The target is acylphosphatase from Bordetella parapertussis.

Target sequence: MSDAHMETVHVIVKGKVQGVGYRHAAVRRAHMLGVTGWVQNLPDGTVEAVVQGTADQVDHMLEWLRRGPPAAQVRELASERSFEEKRYKHFAQL

Starting nanobody, numbered sequentially along the chain: QVQLVESGGGLVQPGGSLRLSCAASGFSISDAVMGWYRQAPGKQRELVARFFGPRSQVYADSVKGRFTISGDNAKNTVYLQMNSLKPEDTAVYYCNALYHPDDGYGRVYQYWGQGTQVTVSS

In silico complex, binder last:
Amino acid sequence: MSDAHMETVHVIVKGKVQGVGYRHAAVRRAHMLGVTGWVQNLPDGTVEAVVQGTADQVDHMLEWLRRGPPAAQVRELASERSFEEKRYKHFAQL
Amino acid sequence: QVQLVESGGGLVQPGGSLRLSCAASGFSISDAVMGWYRQAPGKQRELVARFFGPRSQVYADSVKGRFTISGDNAKNTVYLQMNSLKPEDTAVYYCNALYHPDDGYGRVYQYWGQGTQVTVSS
């Protein structure tokens, strides 16, 4: 069994990503993948997220976030590794 | 019971520095993701920086290398050190907290301060 291979990634998603069900769909996808963290709309029209899980879980979640739900048009996804120690137990929509 | 109180704003010349403080009460900042937002006249509020902990912070591209977010758990206070200030940094700066209690329910609480004005002008 692998020990503590949890990664945390901070994500900004740009494009037509608000008002299209993005956060709701992200919560459902996170639950399917076993990813924790949160997702939030920012005032500038972008979506911000923290994604926490194993490397494989995070990679799959980022792959989905680049596409989004059918109504979304993701133009850019920027991600940066976070070294925060907090362990998220759920994936929350803010 | 929860309060975020910003201070340290003011009038400063271009190239100058200011340090903003956000004193939190009603929760420990070590249990939250703290951040600073700003809103310039005629613009939407934007994220400036987030503090995930001493080893993990993120910044807006427009402020990278000039602004530093930090925290002091003993004073329950988050700071924004703003150096090399430009007129474009003129805004009301707001403290923000995403408080995620470890209570088993996955709830996240979001709190805002009332803001502090920063004006960069000759």
């Amino acid at each position: 069994m692998s020990d503590a291979h949890m990664e945390t990634v901070h994500v900004i998603v740009k494009g037509k990503v608000q008002g299209v069900g993005y956060r709701h769909a992200a919560v459902r996808r996170a639950h399917m993948l076993g990813v924790t963290g949160w997702v939030q709309n920012l005032p500038d029209g972008t979506v911000e997220a923290v994604v926490q899980g194993t490397a494989d879980q995070v990679d799959h979640m980022l792959e989905w976030l680049r596409r989004g739900p059918p109504a979304a048009q993701v133009r850019e996804l920027a991600s940066e590794r976070s070294f925060e120690e907090k362990r998220y137990k759920h994936f929350a929509q803010l | 019971q929860v309060q975020l109180v910003e201070s340290g704003g003011g009038l400063v010349q271009p190239g100058g520095s200011l340090r903003l403080s956000c004193a939190a009460s009603g929760f420990s900042i070590s249990d939250a993701v703290m951040g600073w937002y700003r809103q310039a006249p005629g613009k939407q509020r934007e994220l400036v920086a987030r503090f995930f902990g001493p080893r993990s912070q993120v910044y807006a591209d427009s402020v990278k290398g000039r602004f530093t977010i930090s925290g002091d758990n003993a004073k329950n206070t988050v700071y924004l050190q703003m150096n090399s200030l430009k007129p474009e940094d003129t805004a009301v700066y707001y403290c923000n907290a995403l408080y995620h209690p470890d209570d088993g329910y996955g709830r996240v609480y979001q709190y805002w301060g009332q803001g502090t004005q920063v004006t960069v002008s000759s």

Every structure and binding outcome described here is computed rather than measured.

Problem: The binder's Asp102, in CDR3, packs against target Lys89 and forms a salt bridge with it. What would you expect p.Asp102Tyr to do to binding strength?

Solution: Probably weaken it, according to the prediction, so the starting design remains the current lead. The mutant has no reliable pose. Tyrosine cannot form the salt bridge, but without a trustworthy structure the cause stays open.

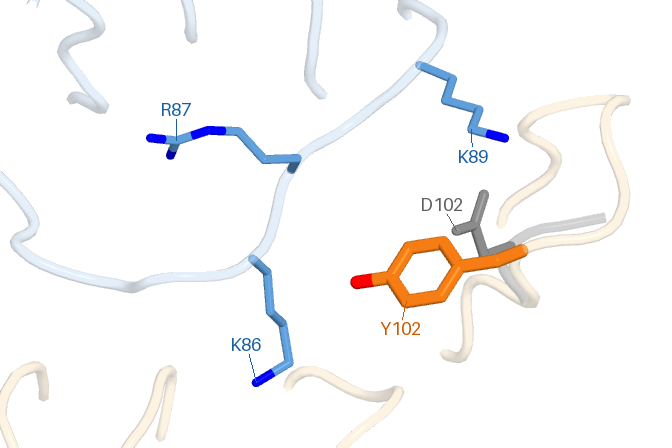
The p.Asp102Tyr site, with the old side chain in gray, the new one in orange and target Lys86, Arg87 and Lys89 in blue. These views use one predicted model apiece and draw its polar contacts as dashes; only those that persist from model to model count as bonds in the text.

Problem: Binder Leu98, in CDR3, rests against target Trp38 and Leu94. Is the p.Leu98Thr mutant predicted to bind more tightly or more loosely than the current lead?

Solution: Far more loosely, and it is dropped. The model cannot place it with confidence. Threonine is shorter and more polar than leucine, so it probably covers this hydrophobic patch poorly.

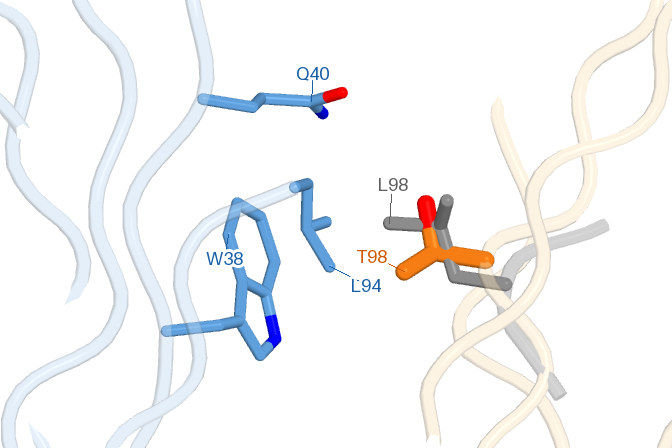
The p.Leu98Thr site with target Trp38, Gln40 and Leu94.

Problem: Binder Phe52, in CDR2, contacts target His10 and Val50, both in strands, and Glu84 in a loop. Is p.Phe52Leu expected to increase affinity?

Solution: Yes, a large increase is expected, and this mutant becomes the current lead. Of those partners, Leu52 keeps only His10. Binder Ser56 gains a backbone hydrogen bond to target Glu84, while binder Arg50 stops packing on target Glu48 and binder Gln110 loses its hydrogen bond to target Gln40. The smaller side chain may let CDR2 settle better against the target loop.

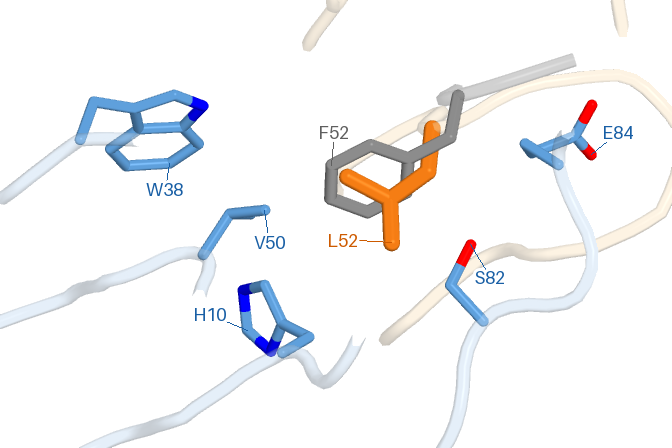
The p.Phe52Leu site with target His10, Trp38, Val50, Ser82 and Glu84.

Problem: Binder Ala32, in CDR1, only grazes target Lys86. Is p.Ala32Thr a good idea or a bad idea for binding?

Solution: Neither, really. Predicted binding holds steady, and alanine stays. Thr32 finds no consistent partner on the target, which suggests that the position is too peripheral for a small added branch to matter.

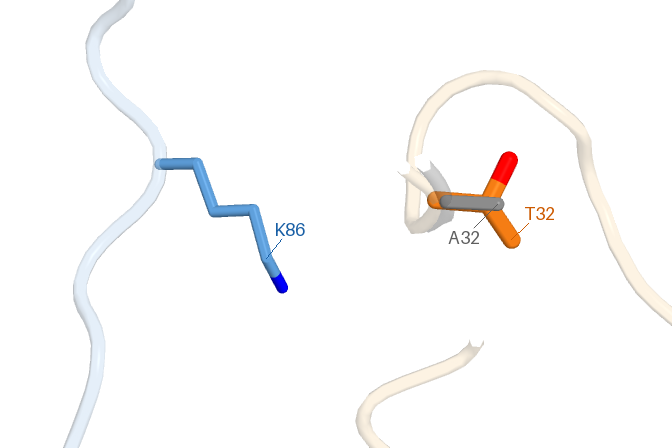
The p.Ala32Thr site with target Lys86.

Problem: Binder Gln57, in CDR2, has only marginal contact with target Glu80. What, if anything, would you expect p.Gln57Val to do to binding?

Solution: Probably weaken it, the model says, so glutamine stays. Val57 is just as marginal, but neighbouring Ser56 loses a hydrogen bond to the backbone of target Phe83. A beta-branched residue might shift the binder's local backbone, though the contacts offer no firm explanation.

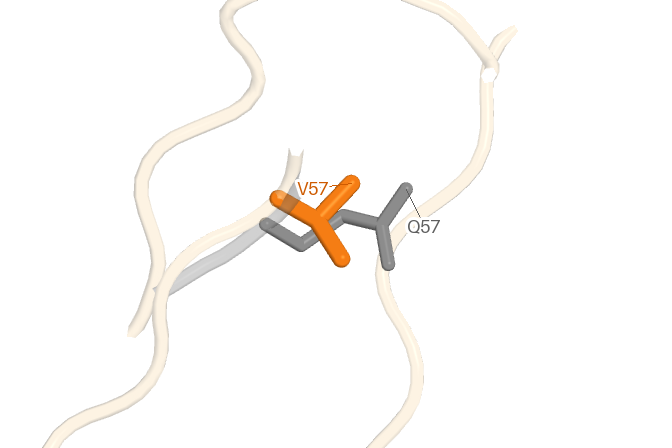
The p.Gln57Val site, with no target residue near enough to be drawn.

Problem: In the current lead, binder Leu52 lies against target His10. Does p.Leu52Tyr give a tighter or a looser binder?

Solution: A much looser one is predicted, and leucine is retained. No dependable pose emerges. Since leucine also outperforms phenylalanine here, an aromatic ring may be too bulky for the site.

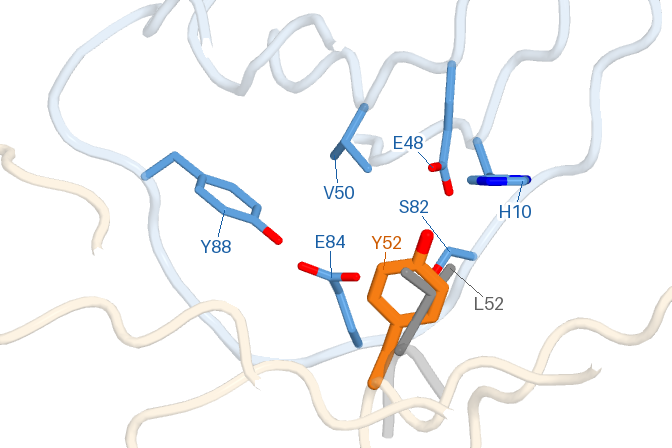
The p.Leu52Tyr site with target His10, Glu48, Val50, Ser82, Glu84 and Tyr88.

Problem: Binder His100, in CDR3, packs against target Trp38 and Tyr88. Is p.His100Phe expected to raise affinity?

Solution: Yes, an increase is expected, and the mutant takes over as the current lead. Phe100 keeps both aromatic partners and also reaches target Lys86, while binder Gln110 comes to rest on target Leu94. A nonpolar ring probably suits these aromatic neighbours better than histidine's polar one. Binder Ser56 loses its hydrogen bond to the backbone of target Phe83, so that bond appears dispensable.

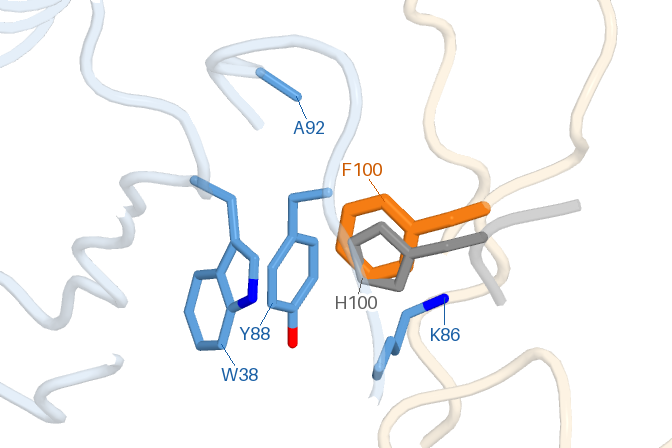
The p.His100Phe site with target Trp38, Lys86, Tyr88 and Ala92.

Problem: With Leu52 and Phe100 in place, binder Asp102 still packs on target Lys89 and pairs with its charge. Is p.Asp102Tyr a good or a bad idea in this setting?

Solution: Neither. Modelled binding is about the same, and aspartate stays. Tyr102 lies against Lys89 without a salt bridge, and binder Gln110 slips off target Leu94. The same replacement fares worse in the starting design, so perhaps the improved interface depends less on this charge pair.

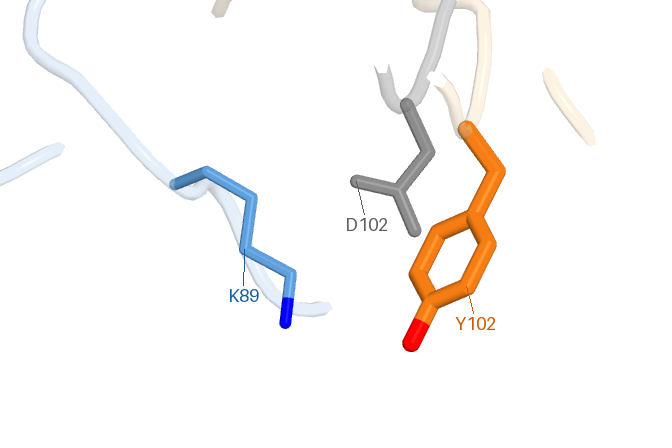
The p.Asp102Tyr site with target Lys89.

Problem: Binder Leu52 continues to pack on target His10. What would you expect p.Leu52Val to do to the strength of binding?

Solution: Weaken it greatly, by the prediction, so the current lead stands. Val52 still touches His10, but binder Ser56 loses its hydrogen bond to target Ser82, and binder Gln110 leaves target Leu94. Smaller is not automatically better: the site seems to need leucine's reach and shape, with valine too short and the aromatics too large.

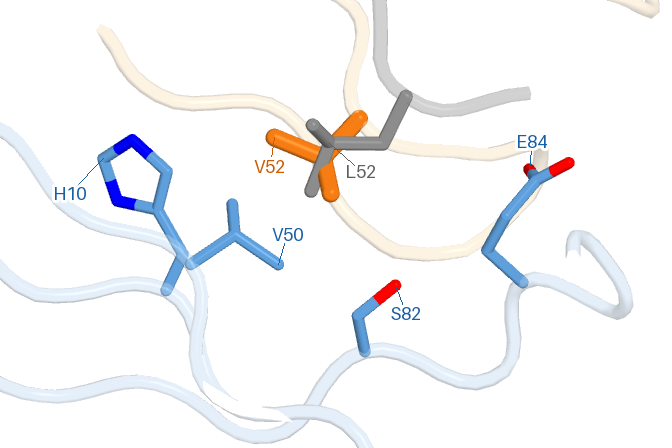
The p.Leu52Val site with target His10, Val50, Ser82 and Glu84.

Problem: Binder Gly53, in CDR2, just brushes target Glu84. Relative to the current lead, is p.Gly53Asp tighter or looser?

Solution: Far looser in the model, and glycine is kept. The mutant's pose is too uncertain to read. A side chain may crowd this spot or strain the CDR2 turn, and a negative charge near target Glu84 and Glu85 could add to the cost.

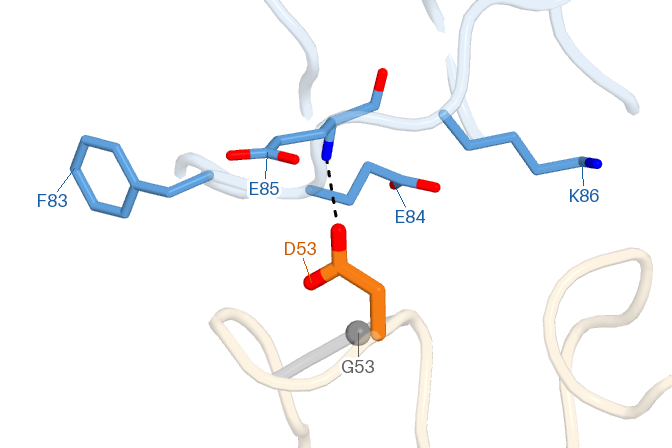
The p.Gly53Asp site with target Phe83, Glu84, Glu85 and Lys86.

Problem: Binder Ser56, in CDR2, packs on target Ser82 and Glu84, with a hydrogen bond to Ser82 and a backbone hydrogen bond to Glu84. Is p.Ser56Gly expected to increase affinity?

Solution: Yes, an increase is expected, and this mutant is the new current lead. Gly56 hardly contacts either residue, but binder Arg55 gains a backbone-to-backbone hydrogen bond with target Phe83. Binder Leu52 shifts from target His10 to Val50, and binder Phe100 lets go of target Lys86. Glycine's flexibility probably allows the CDR2 backbone to align with the target loop, outweighing the lost serine contacts.

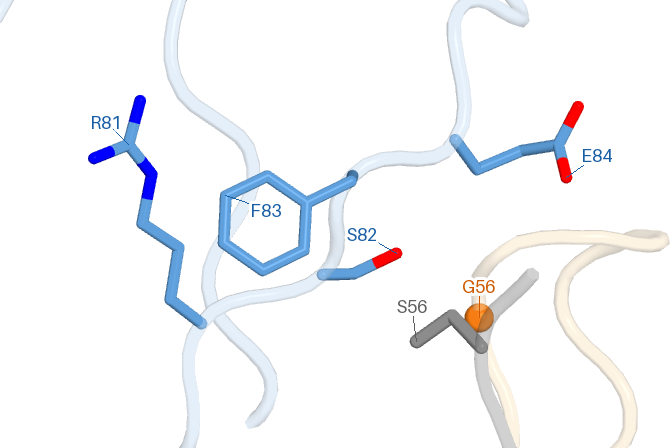
The p.Ser56Gly site with target Arg81, Ser82, Phe83 and Glu84.

Problem: In this lead, binder Gly53 still only skims target Glu84. Good idea or bad idea for binding: p.Gly53Leu?

Solution: A bad idea in the model, where binding drops steeply, so glycine stays. Leu53 packs on target Lys86 and forms a backbone-to-backbone hydrogen bond with target Glu85. Binder Leu52 regains target His10, and binder Phe100 regains Lys86. However, binder Arg55 loses its packing and backbone pairing with target Phe83, and binder Val33 leaves target Tyr88. Even an uncharged side chain seems to push CDR2 out of its preferred alignment.

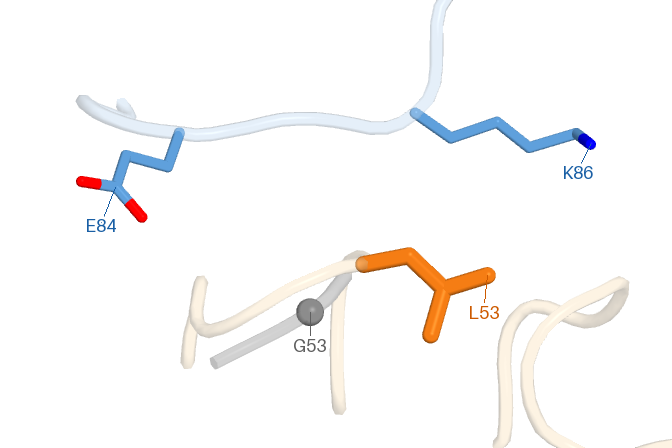
The p.Gly53Leu site with target Glu84 and Lys86.

Problem: Binder Arg55, in CDR2, packs on target Phe83 and pairs with its backbone. It also makes a backbone hydrogen bond to target Glu84 and a salt bridge with target Glu85. What would you expect from p.Arg55Asn?

Solution: Probably nothing: predicted binding is about level, and arginine stays. Asn55 gives up the salt bridge but keeps the Phe83 packing and pairs backbone to backbone with both Phe83 and Glu84. The position appears to contribute more through its main chain than its charge.

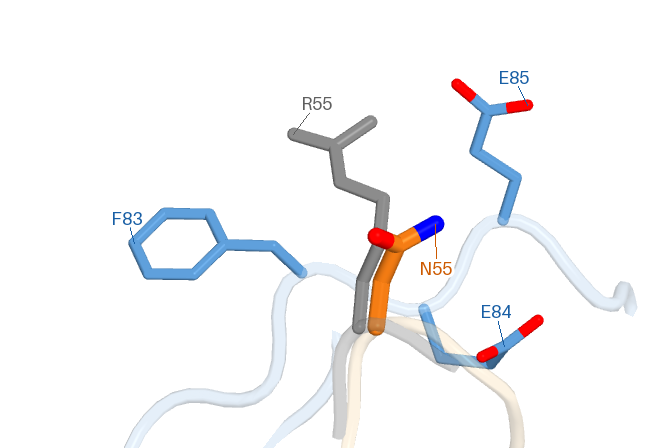
The p.Arg55Asn site with target Phe83, Glu84 and Glu85.

Problem: Binder Leu98 still sits against target Trp38 and Leu94. Is the p.Leu98Arg mutant a tighter or a looser binder than the current lead?

Solution: It is predicted to be far looser and is set aside, with no trustworthy pose. A long, charged side chain probably fits this hydrophobic patch badly. Together with the threonine result, this points to a need for nonpolar packing here.

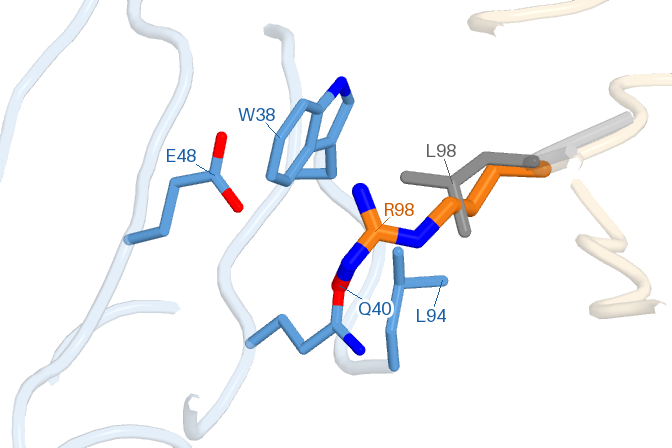
The p.Leu98Arg site with target Trp38, Gln40, Glu48 and Leu94.

Problem: Binder Asp102 retains its packing and salt bridge with target Lys89. Is p.Asp102Asn, which keeps the shape but removes the charge, expected to increase affinity?

Solution: No, little change is expected, and the current lead is unchanged. Asn102 still packs on Lys89, though binder Val33 and Gln110 lose contact with target Tyr88 and Leu94, respectively. Again, the salt bridge seems optional once the rest of the interface has improved.

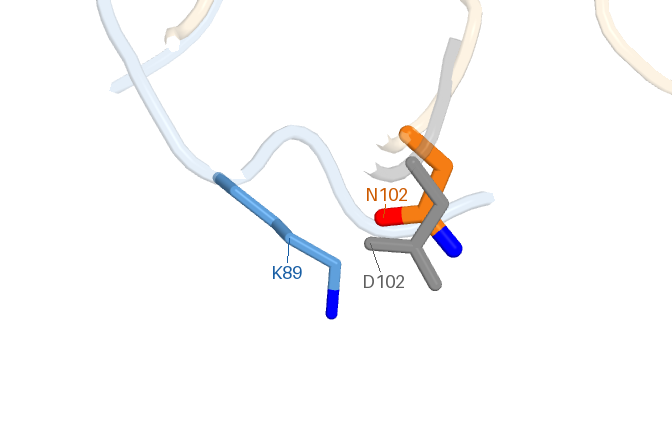
The p.Asp102Asn site with target Lys89.

Problem: With Gly56 in place, binder Leu52 rests on target Val50. Is p.Leu52Tyr now a good or a bad idea for binding?

Solution: A bad one, as predicted binding falls sharply, and leucine remains. Tyr52 hydrogen-bonds to target His10 and Glu48 and packs on His10, Trp38, Val50 and Glu84, while binder Tyr37 picks up target Pro43. Yet binder Arg55 loses its backbone pairing with target Phe83, binder Val33 leaves target Tyr88, and binder Gln44 loses its hydrogen bond to the Pro43 backbone. The ring probably makes its own contacts by displacing the surrounding interface.

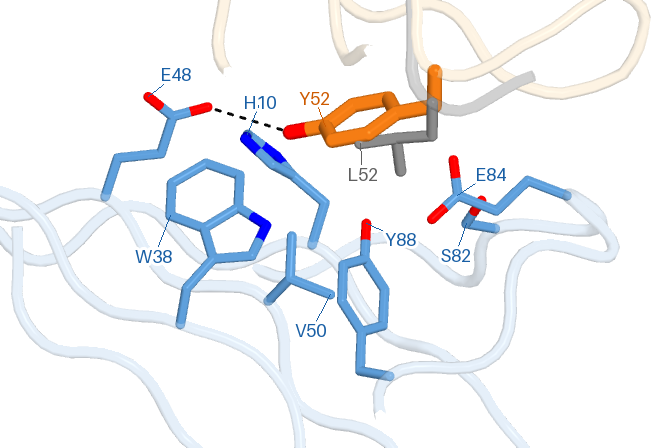
The p.Leu52Tyr site with target His10, Trp38, Glu48, Val50, Ser82, Glu84 and Tyr88.

Problem: Binder Gly53 remains in glancing contact with target Glu84. What would you expect p.Gly53Asp to do now that position 56 is glycine?

Solution: The prediction is much weaker binding, so the replacement is not adopted. Asp53 packs on Glu84 and hydrogen-bonds to the backbone of target Glu85 and Lys86, and binder Val33 gains Lys86. Binder Leu52 moves from target Val50 to Glu84, and the backbone pairing of binder Arg55 with target Phe83 disappears. Leucine at 53 breaks the same pairing, which suggests that having a side chain at all is the main trouble.

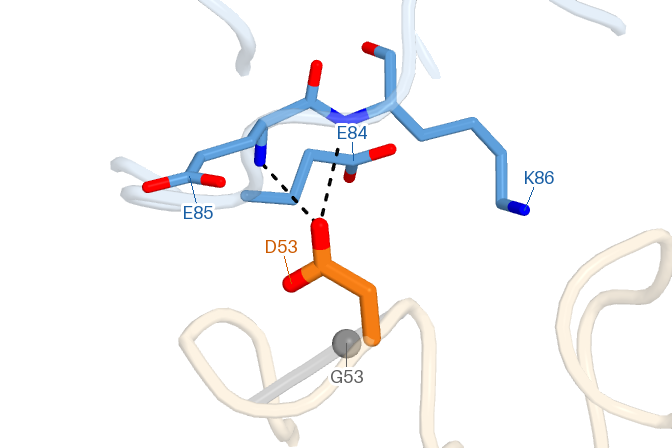
The p.Gly53Asp site with target Glu84, Glu85 and Lys86.

Problem: Binder Gly104, in CDR3, lightly touches target His90 in the current lead. Does p.Gly104Asp make binding tighter or looser?

Solution: Neither. Computed affinity roughly matches the current lead, which is kept. Asp104 engages His90 no more than glycine does, although binder Phe100 regains target Lys86. This position probably has room for a side chain but gains little from aspartate.

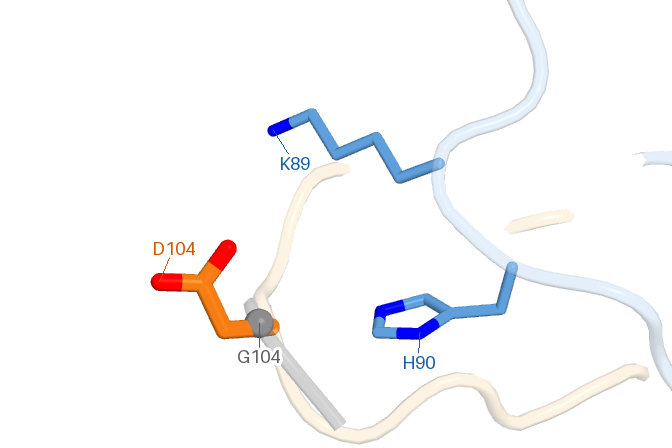
The p.Gly104Asp site with target Lys89 and His90.

The best design overall carries p.Phe52Leu, p.His100Phe and p.Ser56Gly. It is predicted to bind far better than the starting nanobody, and its interface is modelled with confidence.

Final sequence: QVQLVESGGGLVQPGGSLRLSCAASGFSISDAVMGWYRQAPGKQRELVARFLGPRGQVYADSVKGRFTISGDNAKNTVYLQMNSLKPEDTAVYYCNALYFPDDGYGRVYQYWGQGTQVTVSS

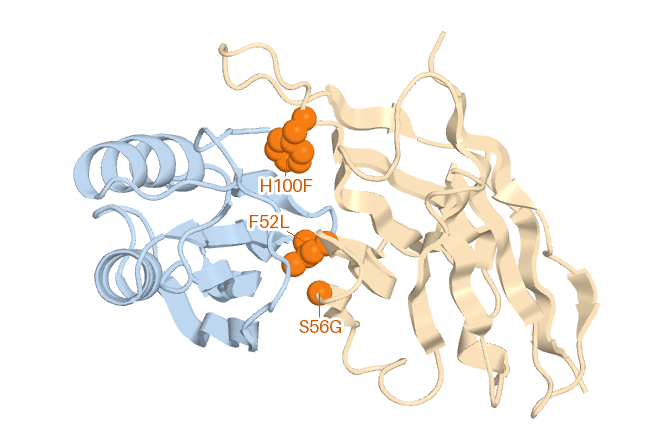
The whole final complex, with the target in pale blue, the binder in pale orange and the side chains that differ from the start as orange spheres.

Against this target, the predictions favor nonpolar CDR3 side chains around target Trp38: leucine at binder position 98, reaching target Leu94, and phenylalanine at 100, reaching target Tyr88. In CDR2 they favor leucine at 52, beside target Val50 and His10, and glycines at 53 and 56, which seem to let the backbone at 55 pair with target Phe83. The charges at binder positions 55 and 102 appear optional in the improved designs.

Other modelled contacts are not tested by replacement. Binder framework residues Tyr37, Gln44, Arg45 and Leu47 meet target Leu42 and Pro43, and binder Arg50 forms a salt bridge with target Glu48. Binder Val33 covers target Tyr88, binder Val58 covers target His10, and binder Val108 and Gln110 lie against target Leu94.

The predictions argue against polar or charged residues at binder position 98, aromatics or valine at 52, added side chains at 53, and valine at 57. Above all, they discourage gaining local contacts at the expense of the fit between CDR2 and the target's Phe83 loop.